Scientist: The target is a type 11 methyltransferase from Chitinophagaceae, possibly just one domain of it: MKWTGHNIQLSNGDKTLENALLLGESAMWKSIVNSLDLFFPGKKEERKKLRVVDLGCLEGGYAVEFAKLGFDTLGIDAREENIQKCNYVKSDLGLTNLNFVKDDVRNLASYGKFDIVLCYGLLYHLNDPIAFLKTISNCTNKLLFLNTHYATERDVRYRLGPLNKHLFGPFQAKTKFLEFTKNYCLGPITSHEGYRGRWFKEYKKNASAGKIEKMLWASYNNDKSFWLCKKDLTLALHEVKFNSVFEQFNYTGDMYTHDFSYYYSRSMFVGVKH

The starting design is a 75-residue minibinder: VLEDIIAAIVKKLGITVEQLDQLLKDDELDVEIVVRDDPDATTYTILATFEPGGSIDPAENPGPILIDRLRYPKN

Modelled complex:
């Protein structure tokens, strides 16, 4: 198996990724734990009564960490290769309070309600993020942990393409936008589902189902995704009945400093039901 | 602007232009350029992510590399 994202320590002490920080030691996980200590200060046996879902769980790293804390944890991912890695780690660690399913996260409602929903690195891969936030809210008893890209009202994005023509002189692009106008990846402001945002191009429209299955980090079943403007995202969270919404800046100093969040257009949110 | 972006990338990553081109062709490096057009300046923020086998989960690892911010005043 080749691991791509989550560094997990196995029962023999081996790590799933070499030369990487363990997910359980990351600033992001520590920030989640501090929120859990605030809202669920109970011991491990009290946590066994609480259900957690990890939406788009990838290689299962967050789900493993929730299960280690005692929560009854479900991971959902659409891709078979990800679920195989998840089940390998579950079996190796002997975590009986951890389960994984291969499914589209849009089917969340079929799995019942959860005290905690984790939606990390997923929302910005969806073509109907508002419908999904409604589904999440209907399935959330207490806490949503949300990590997502958002659109800004003034920022567009281009993807840098191959440089062949720029290496060979007289046809070198000299205007600032020749190359960018061909490789537009985050589009102009528009409206979708009643909210403002920008369309992001996930992959080419003619990609085969077999190729899309191997794109472990991209969207599943949609070639473009809708990035909500930040203001619209926070409004939508309130409108789907999260009574309080917090940004987690105090534990992101290494990655999600104010400058980095601003230029990367990504942040962490905690949605709370009272 | 593009030449300045390419120069910033090769300097930050410690690679050659030819190595950069090969990484882009092989889809081993993703470079996104965020363009913000303000009344007083245009700013280009250059973000690079190695795919796959690099750290691209912002939760566990440093996340994408901030290559540079290039600011071009309009006056």
């Amino acid at each position: 198996m080749k691991w791509t994202g989550h560094n997990i320590q196995l029962s023999n002490g081996d790590k799933t990724l070499e030369n990487a920080l363990l997910l359980g030691e990351s600033a992001m996980w520590k920030s989640i734990v501090n929120s859990l200590d605030l809202f669920f200060p109970g011991k491990k046996e009290e946590r066994k009564k609480l259900r957690v879902v990890d939406l788009g769980c990838l290689e299962g790293g967050y789900a493993v960490e929730f299960a280690k804390l005692g929560f009854d944890t479900l991971g959902i991912d659409a891709r078979e290769e990800n679920i195989q890695k998840c089940n390998y780690v579950k079996s190796d660690l002997g975590l009986t309070n951890l389960n994984f399913v291969k499914d589209d996260v849009r089917n969340l409602a079929s799995y019942g309600k959860f005290d905690i929903v984790l939606c990390y690195g997923l929302l910005y891969h969806l073509n109907d993020p508002i419908a999904f936030l409604k589904t999440i809210s209907n399935c959330t008893n207490k806490l949503l942990f949300l990590n997502t890209h958002y659109a800004t009202e003034r920022d567009v994005r281009y993807r840098l393409g191959p440089l062949n023509k720029h290496l060979f002189g007289p046809f070198q692009a000299k205007t600032k936008f020749l190359e960018f106008t061909k490789n537009y990846c985050l589009g102009p402001i528009t409206s979708h589902e009643g909210y403002r945002g920008r369309w992001f191009k996930e992959y080419k429209k003619n990609a085969s189902a077999g190729k899309i299955e191997k794109m472990l980090w991209a969207s599943y079943n949609n070639d473009k995704s809708f990035w909500l403007c930040k203001k619209d995202l926070t409004l939508a969270l309130h409108e789907v009945k999260f009574n309080s919404v917090f940004e987690q800046f105090n534990y992101t100093g290494d990655m999600y400093t104010h400058d980095f969040s601003y230029y990367y257009s990504r942040s962490m949110f905690v949605g709370v039901k009272h | 602007v593009l030449e300045d972006i390419i120069a910033a990338i090769v300097k930050k990553l410690g690679i050659t232009v030819e190595q950069l081109d090969q990484l882009l062709k092989d889809d081993e490096l993703d470079v996104e350029i965020v363009v913000r057009d303000d009344p007083d300046a245009t700013t280009y923020t250059i973000l690079a992510t190695f795919e796959p086998g690099g750290s691209i989960d912002p939760a566990e690892n440093p996340g994408p590399i901030l290559i540079d911010r290039l600011r071009y005043p309009k006056n």

How does it sit?

Colleague: The structures and binding changes here all come from computer prediction, with no lab measurement. The binder's first strand pairs backbone to backbone with the target's Val156, Tyr158 and Leu160, amid several salt bridges. Its helices rest against the target's loop from Leu160 to Leu163, and its other strands reach the target's Phe180, Tyr263 and Tyr264. Each trial is compared with the baseline, the best design so far.

Scientist: What happens to binding if we go with Asp21Asn in the binder?

Colleague: It's predicted to stay roughly unchanged, so we keep the baseline. In the second helix, either side chain packs on the target's Leu163 and hydrogen-bonds to its backbone, so the charge seems dispensable.

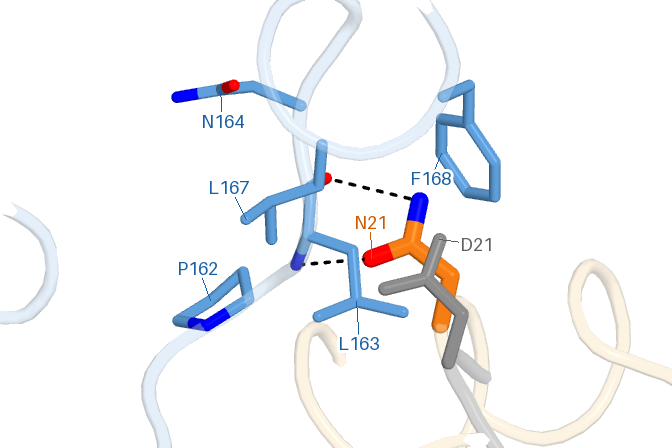
Asp21Asn near the target's Pro162, Leu163 and Asn164, with the old side chain gray, the new one orange and target residues blue. In every panel, a dashed line is a polar contact in that particular model; the discussion ignores those that don't recur across predictions.

Scientist: Would you expect Ile56Phe to help the binder engage the target?

Colleague: No, predicted engagement seems unaffected, and isoleucine stays. Neither residue makes steady target contact from this loop. The binder gains contacts elsewhere, with the target's Lys204 and Tyr263, to no evident benefit.

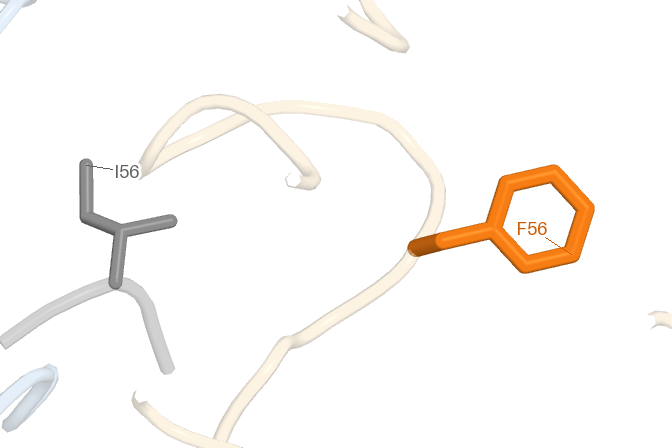
Ile56Phe, with the old binder laid onto the new pose and no target residue close enough to draw.

Scientist: How would you characterise the impact of Ile33Gln on the bound state?

Colleague: The modelled bound state is greatly destabilised, so we drop it. Isoleucine, in the first strand, packs on the target's Leu160 while its backbone bonds to the target's Tyr158. With glutamine, no reliable pose emerges. A polar amide probably suits that greasy spot poorly, and isoleucine's branching may also help hold the strand's shape.

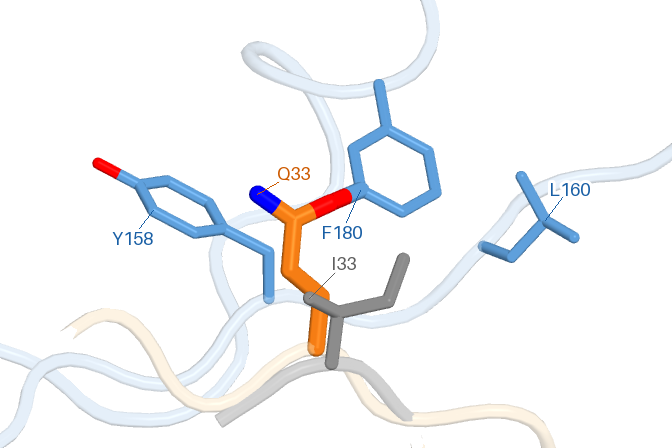
Ile33Gln beside the target's Tyr158, Leu160 and Phe180.

Scientist: Would swapping the baseline for the Arg36Asn variant improve our hit?

Colleague: No, it's a predicted setback. Further along that strand, arginine forms a salt bridge with the target's Asp155 and a hydrogen bond with its Tyr262, packing on both, though it lies near the like-charged Arg154. Asparagine manages only a hydrogen bond to Asp155, and the pose shifts. It presumably lacks the reach and charge.

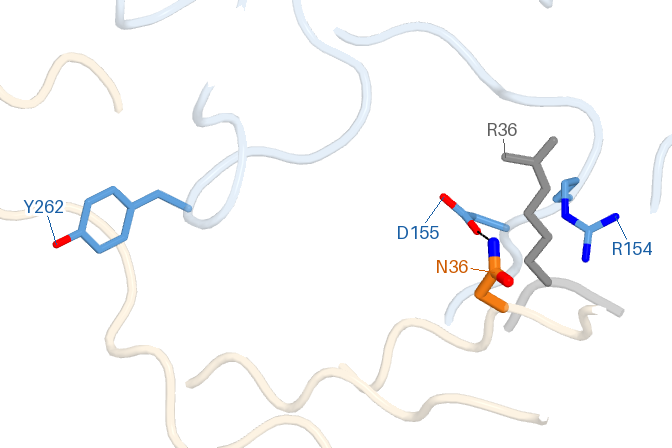
Arg36Asn with the target's Arg154, Asp155 and Tyr262.

Scientist: What does Asp57Tyr do to binding?

Colleague: Predicted binding gets weaker, so aspartate stays. It has no steady target contact from its loop, whereas tyrosine packs on the target's Thr4 and hydrogen-bonds to its backbone. Those added contacts don't explain the loss.

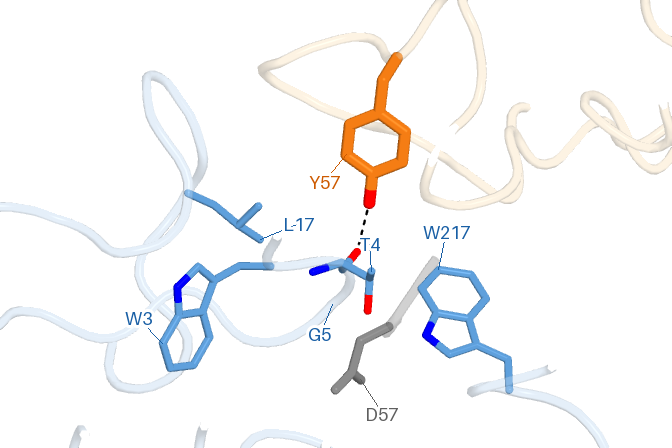
Asp57Tyr near the target's Trp3, Thr4, Gly5 and Trp217, with the old binder laid onto the new pose.

Scientist: Should Val34Tyr help engagement?

Colleague: No, it's expected to hinder it severely, and we keep valine. That compact side chain lies against the target's Asp155 and Arg157, in the middle of the paired strand. The tyrosine variant can't be placed with confidence, perhaps because the ring is too bulky to let the strands meet.

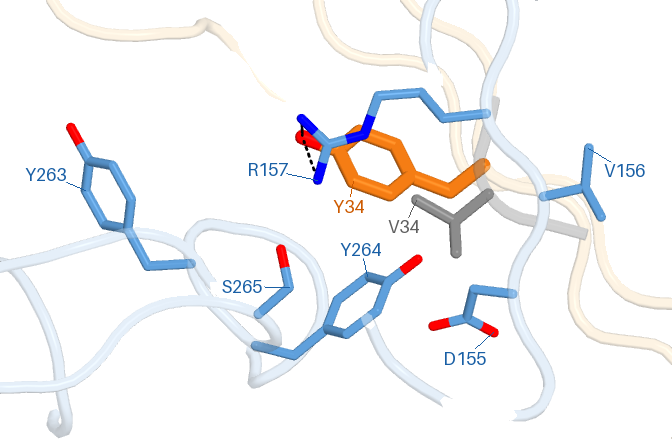
Val34Tyr among the target's Asp155, Val156, Arg157, Tyr263 and Tyr264.

Scientist: How does Ile6Val affect the bound state?

Colleague: It's essentially unaltered in the model, so the baseline stands. Both residues pack on the target's Leu163 from the first helix, which suggests a slightly smaller hydrophobic group suffices. The binder's Arg36 also loses its close approach to the target's Arg154, without clear gain.

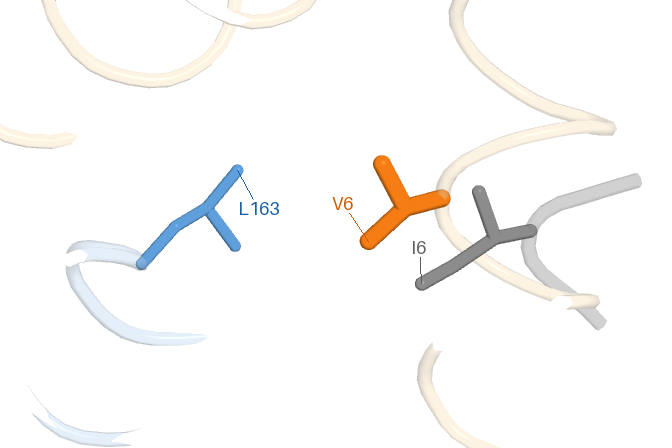
Ile6Val next to the target's Leu163.

Scientist: Would the Glu60Asp variant improve on the baseline?

Colleague: No, it's predicted to be a lateral change, and we leave it. Glutamate has no lasting target contact in this loop. Aspartate keeps the negative charge and hydrogen-bonds to the target's Asn19, but such a bond may do little more than replace one with water.

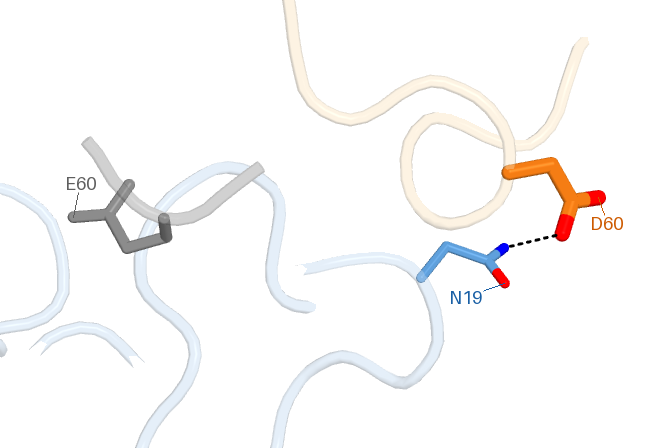
Glu60Asp near the target's Asn19, with the old binder laid onto the new pose.

Scientist: And binding, if we go with Leu24Ala?

Colleague: It's predicted to get much weaker, so leucine stays. From the second helix, it packs across the target's Leu160, Gly161, Pro162 and Leu163. With alanine, the model finds no convincing pose. A methyl group probably cannot fill the space between helix and loop.

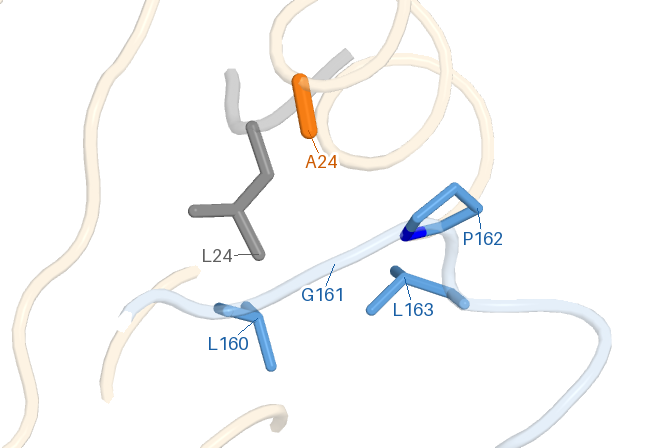
Leu24Ala against the target's Leu160, Gly161, Pro162 and Leu163.

Scientist: Would you expect Arg36Tyr to help the binder engage?

Colleague: No, predicted engagement suffers badly, and we discard it. Where arginine bridges to the target's Asp155 and bonds to its Tyr262, tyrosine leaves the whole pose uncertain. Like asparagine, it has no positive charge, and its rigid ring may also fit poorly.

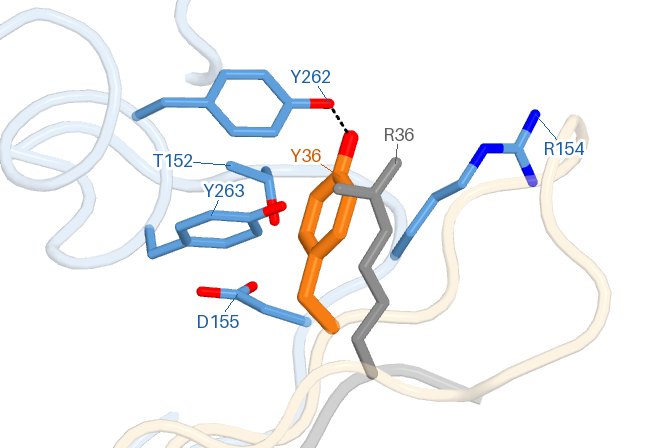
Arg36Tyr near the target's Arg154, Asp155, Tyr262 and Tyr263.

Scientist: What's the impact of Glu60Arg on the bound state?

Colleague: The modelled bound state is stabilised, and this becomes the baseline. Unlike the unengaged glutamate, arginine packs on the target's Trp217, and the pose shifts. The binder's Ser55 now meets the target's Phe200 and Trp227, and its Asp57 hydrogen-bonds to the target's Tyr124. Meanwhile, binder Arg36 loses its bond to target Tyr262, and binder Pro52 leaves target Thr4. Since aspartate made no difference here, shedding the negative charge may be what lets the loop resettle.

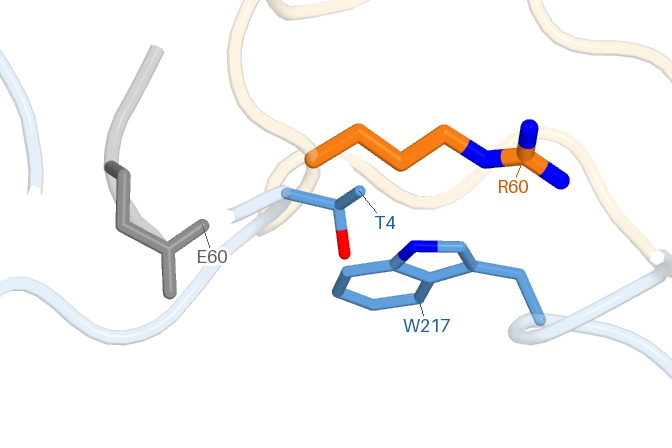
Glu60Arg with the target's Thr4 and Trp217, the old binder laid onto the new pose.

Scientist: Would adding Glu32Gln to that baseline improve our hit?

Colleague: Yes, it's a predicted improvement, and we carry both changes forward. In the first strand, glutamate forms salt bridges with the target's Arg157 and Arg159 and packs on its Cys185. Glutamine gives up the bridges, but hydrogen-bonds to Arg157 and packs on both Cys185 and the target's Phe200. Binder Arg36 regains its bond to target Tyr262, while binder Leu66 leaves target Tyr263. A neutral amide may be easier to bury beside these nonpolar groups.

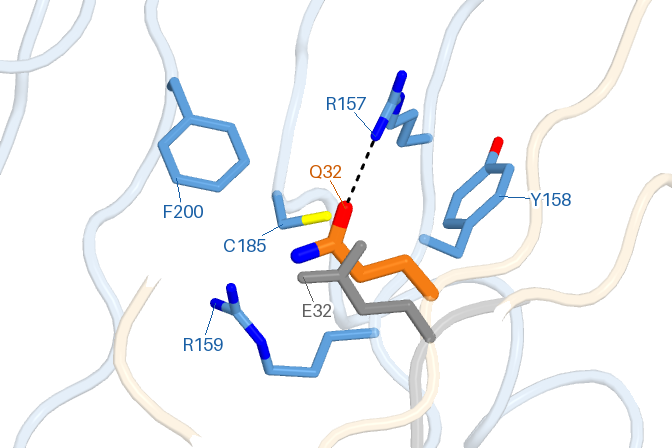
Glu32Gln among the target's Arg157, Arg159, Cys185 and Phe200.

Scientist: What happens to binding with Gly53Pro?

Colleague: Predicted binding falls sharply, so glycine stays. It only grazes the target's Glu202, Tyr203 and Trp217. Proline packs on the target's Thr4, but the pose moves, and the binder's Arg36 loses its packing on target Asp155 and its bond to target Tyr262. The loop may need a backbone shape that proline forbids.

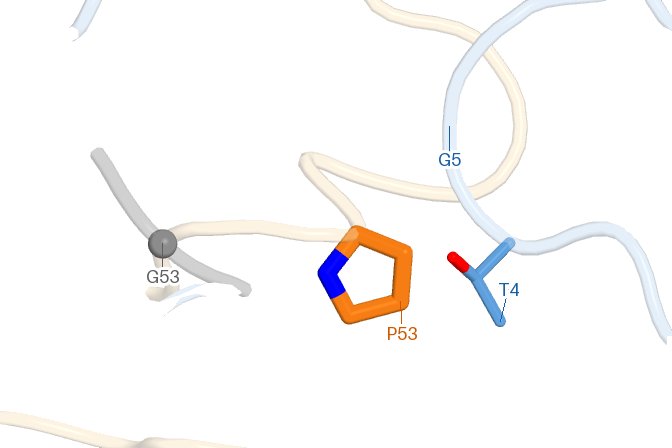
Gly53Pro near the target's Thr4 and Gly5, with the old binder laid onto the new pose.

Scientist: Is Arg60Phe likely to help engagement?

Colleague: No, it seems unaffected in the prediction, and we keep arginine. In this baseline it packs on the target's Gly5, while phenylalanine finds no steady partner. The pose shifts: binder Pro52 meets target Thr4 and Trp217, binder Gly54's backbone bonds to target Lys2, and binder Leu2 leaves target Lys176. That fits the idea that losing the acid matters more than arginine's own contacts.

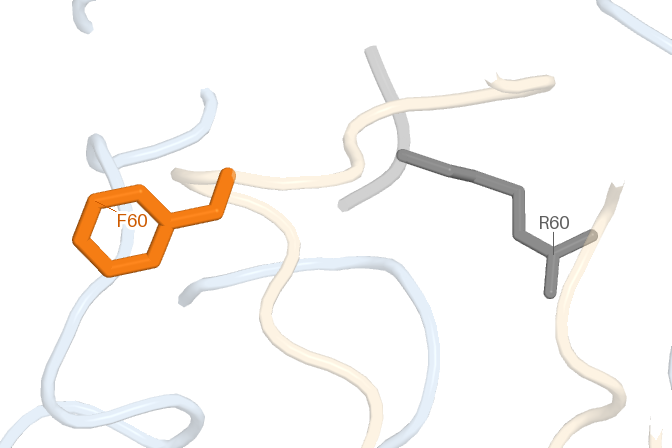
Arg60Phe, with the old binder laid onto the new pose and no target residue near enough to show.

Scientist: How does Arg36Asn affect the bound state on this baseline?

Colleague: It's destabilised in the model, as before, and arginine stays. The salt bridge to the target's Asp155, the bond to its Tyr262 and the packing on both give way to just a hydrogen bond with Asp155. The preference for a long, positive side chain seems to hold in both backgrounds.

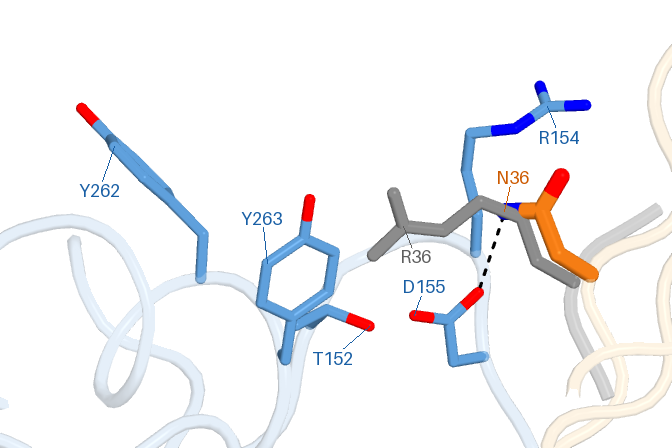
Arg36Asn beside the target's Thr152, Arg154, Asp155 and Tyr262.

Scientist: Would swapping the baseline for Pro64Met improve our hit?

Colleague: No, that's a predicted setback. This loop proline packs on the target's Met255 and Tyr264, and methionine retains only Tyr264. The pose shifts, with binder Leu24's backbone bonding to target Lys204 and binder Leu2 leaving target Lys176. Proline's ring may both fit the surface and steady the loop.

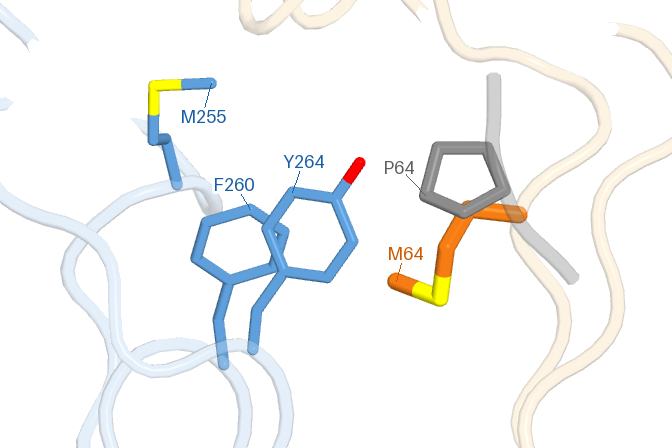
Pro64Met with the target's Met255, Phe260 and Tyr264.

Scientist: Which design comes out best?

Colleague: Glu32Gln/Glu60Arg, which is predicted to bind far better than the start, with a confidently modelled interface: VLEDIIAAIVKKLGITVEQLDQLLKDDELDVQIVVRDDPDATTYTILATFEPGGSIDPARNPGPILIDRLRYPKN

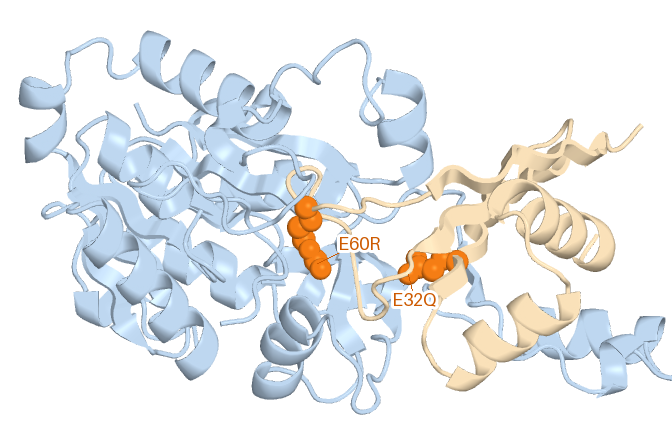
The whole final complex, with the target pale blue, the binder pale orange and the side chains that differ from the start as orange spheres.

Scientist: So what does this target want from a binder?

Colleague: The predictions favor a strand paired along the target's Val156 to Leu160. On that strand they prefer neutral Gln32 beside target Arg157 and Phe200, hydrophobic Ile33, compact Val34, and Arg36 reaching target Asp155 and Tyr262. They also favor the binder's Leu24, a substantial hydrophobic side chain against the target's Leu160 to Leu163 loop. In the binder's long loop, they prefer flexible Gly53, Asp57 over tyrosine, Pro64 on target Met255 and Tyr264, and a nonacidic residue at 60. Binder positions 6, 21 and 56 tolerate the changes tried.

They argue against making position 33 polar, enlarging 34 to a ring, trimming 24, removing the charge at 36 or stiffening 53. They also caution against judging by contacts alone, since a new hydrogen bond can accompany weaker predicted binding, and giving up salt bridges can improve it.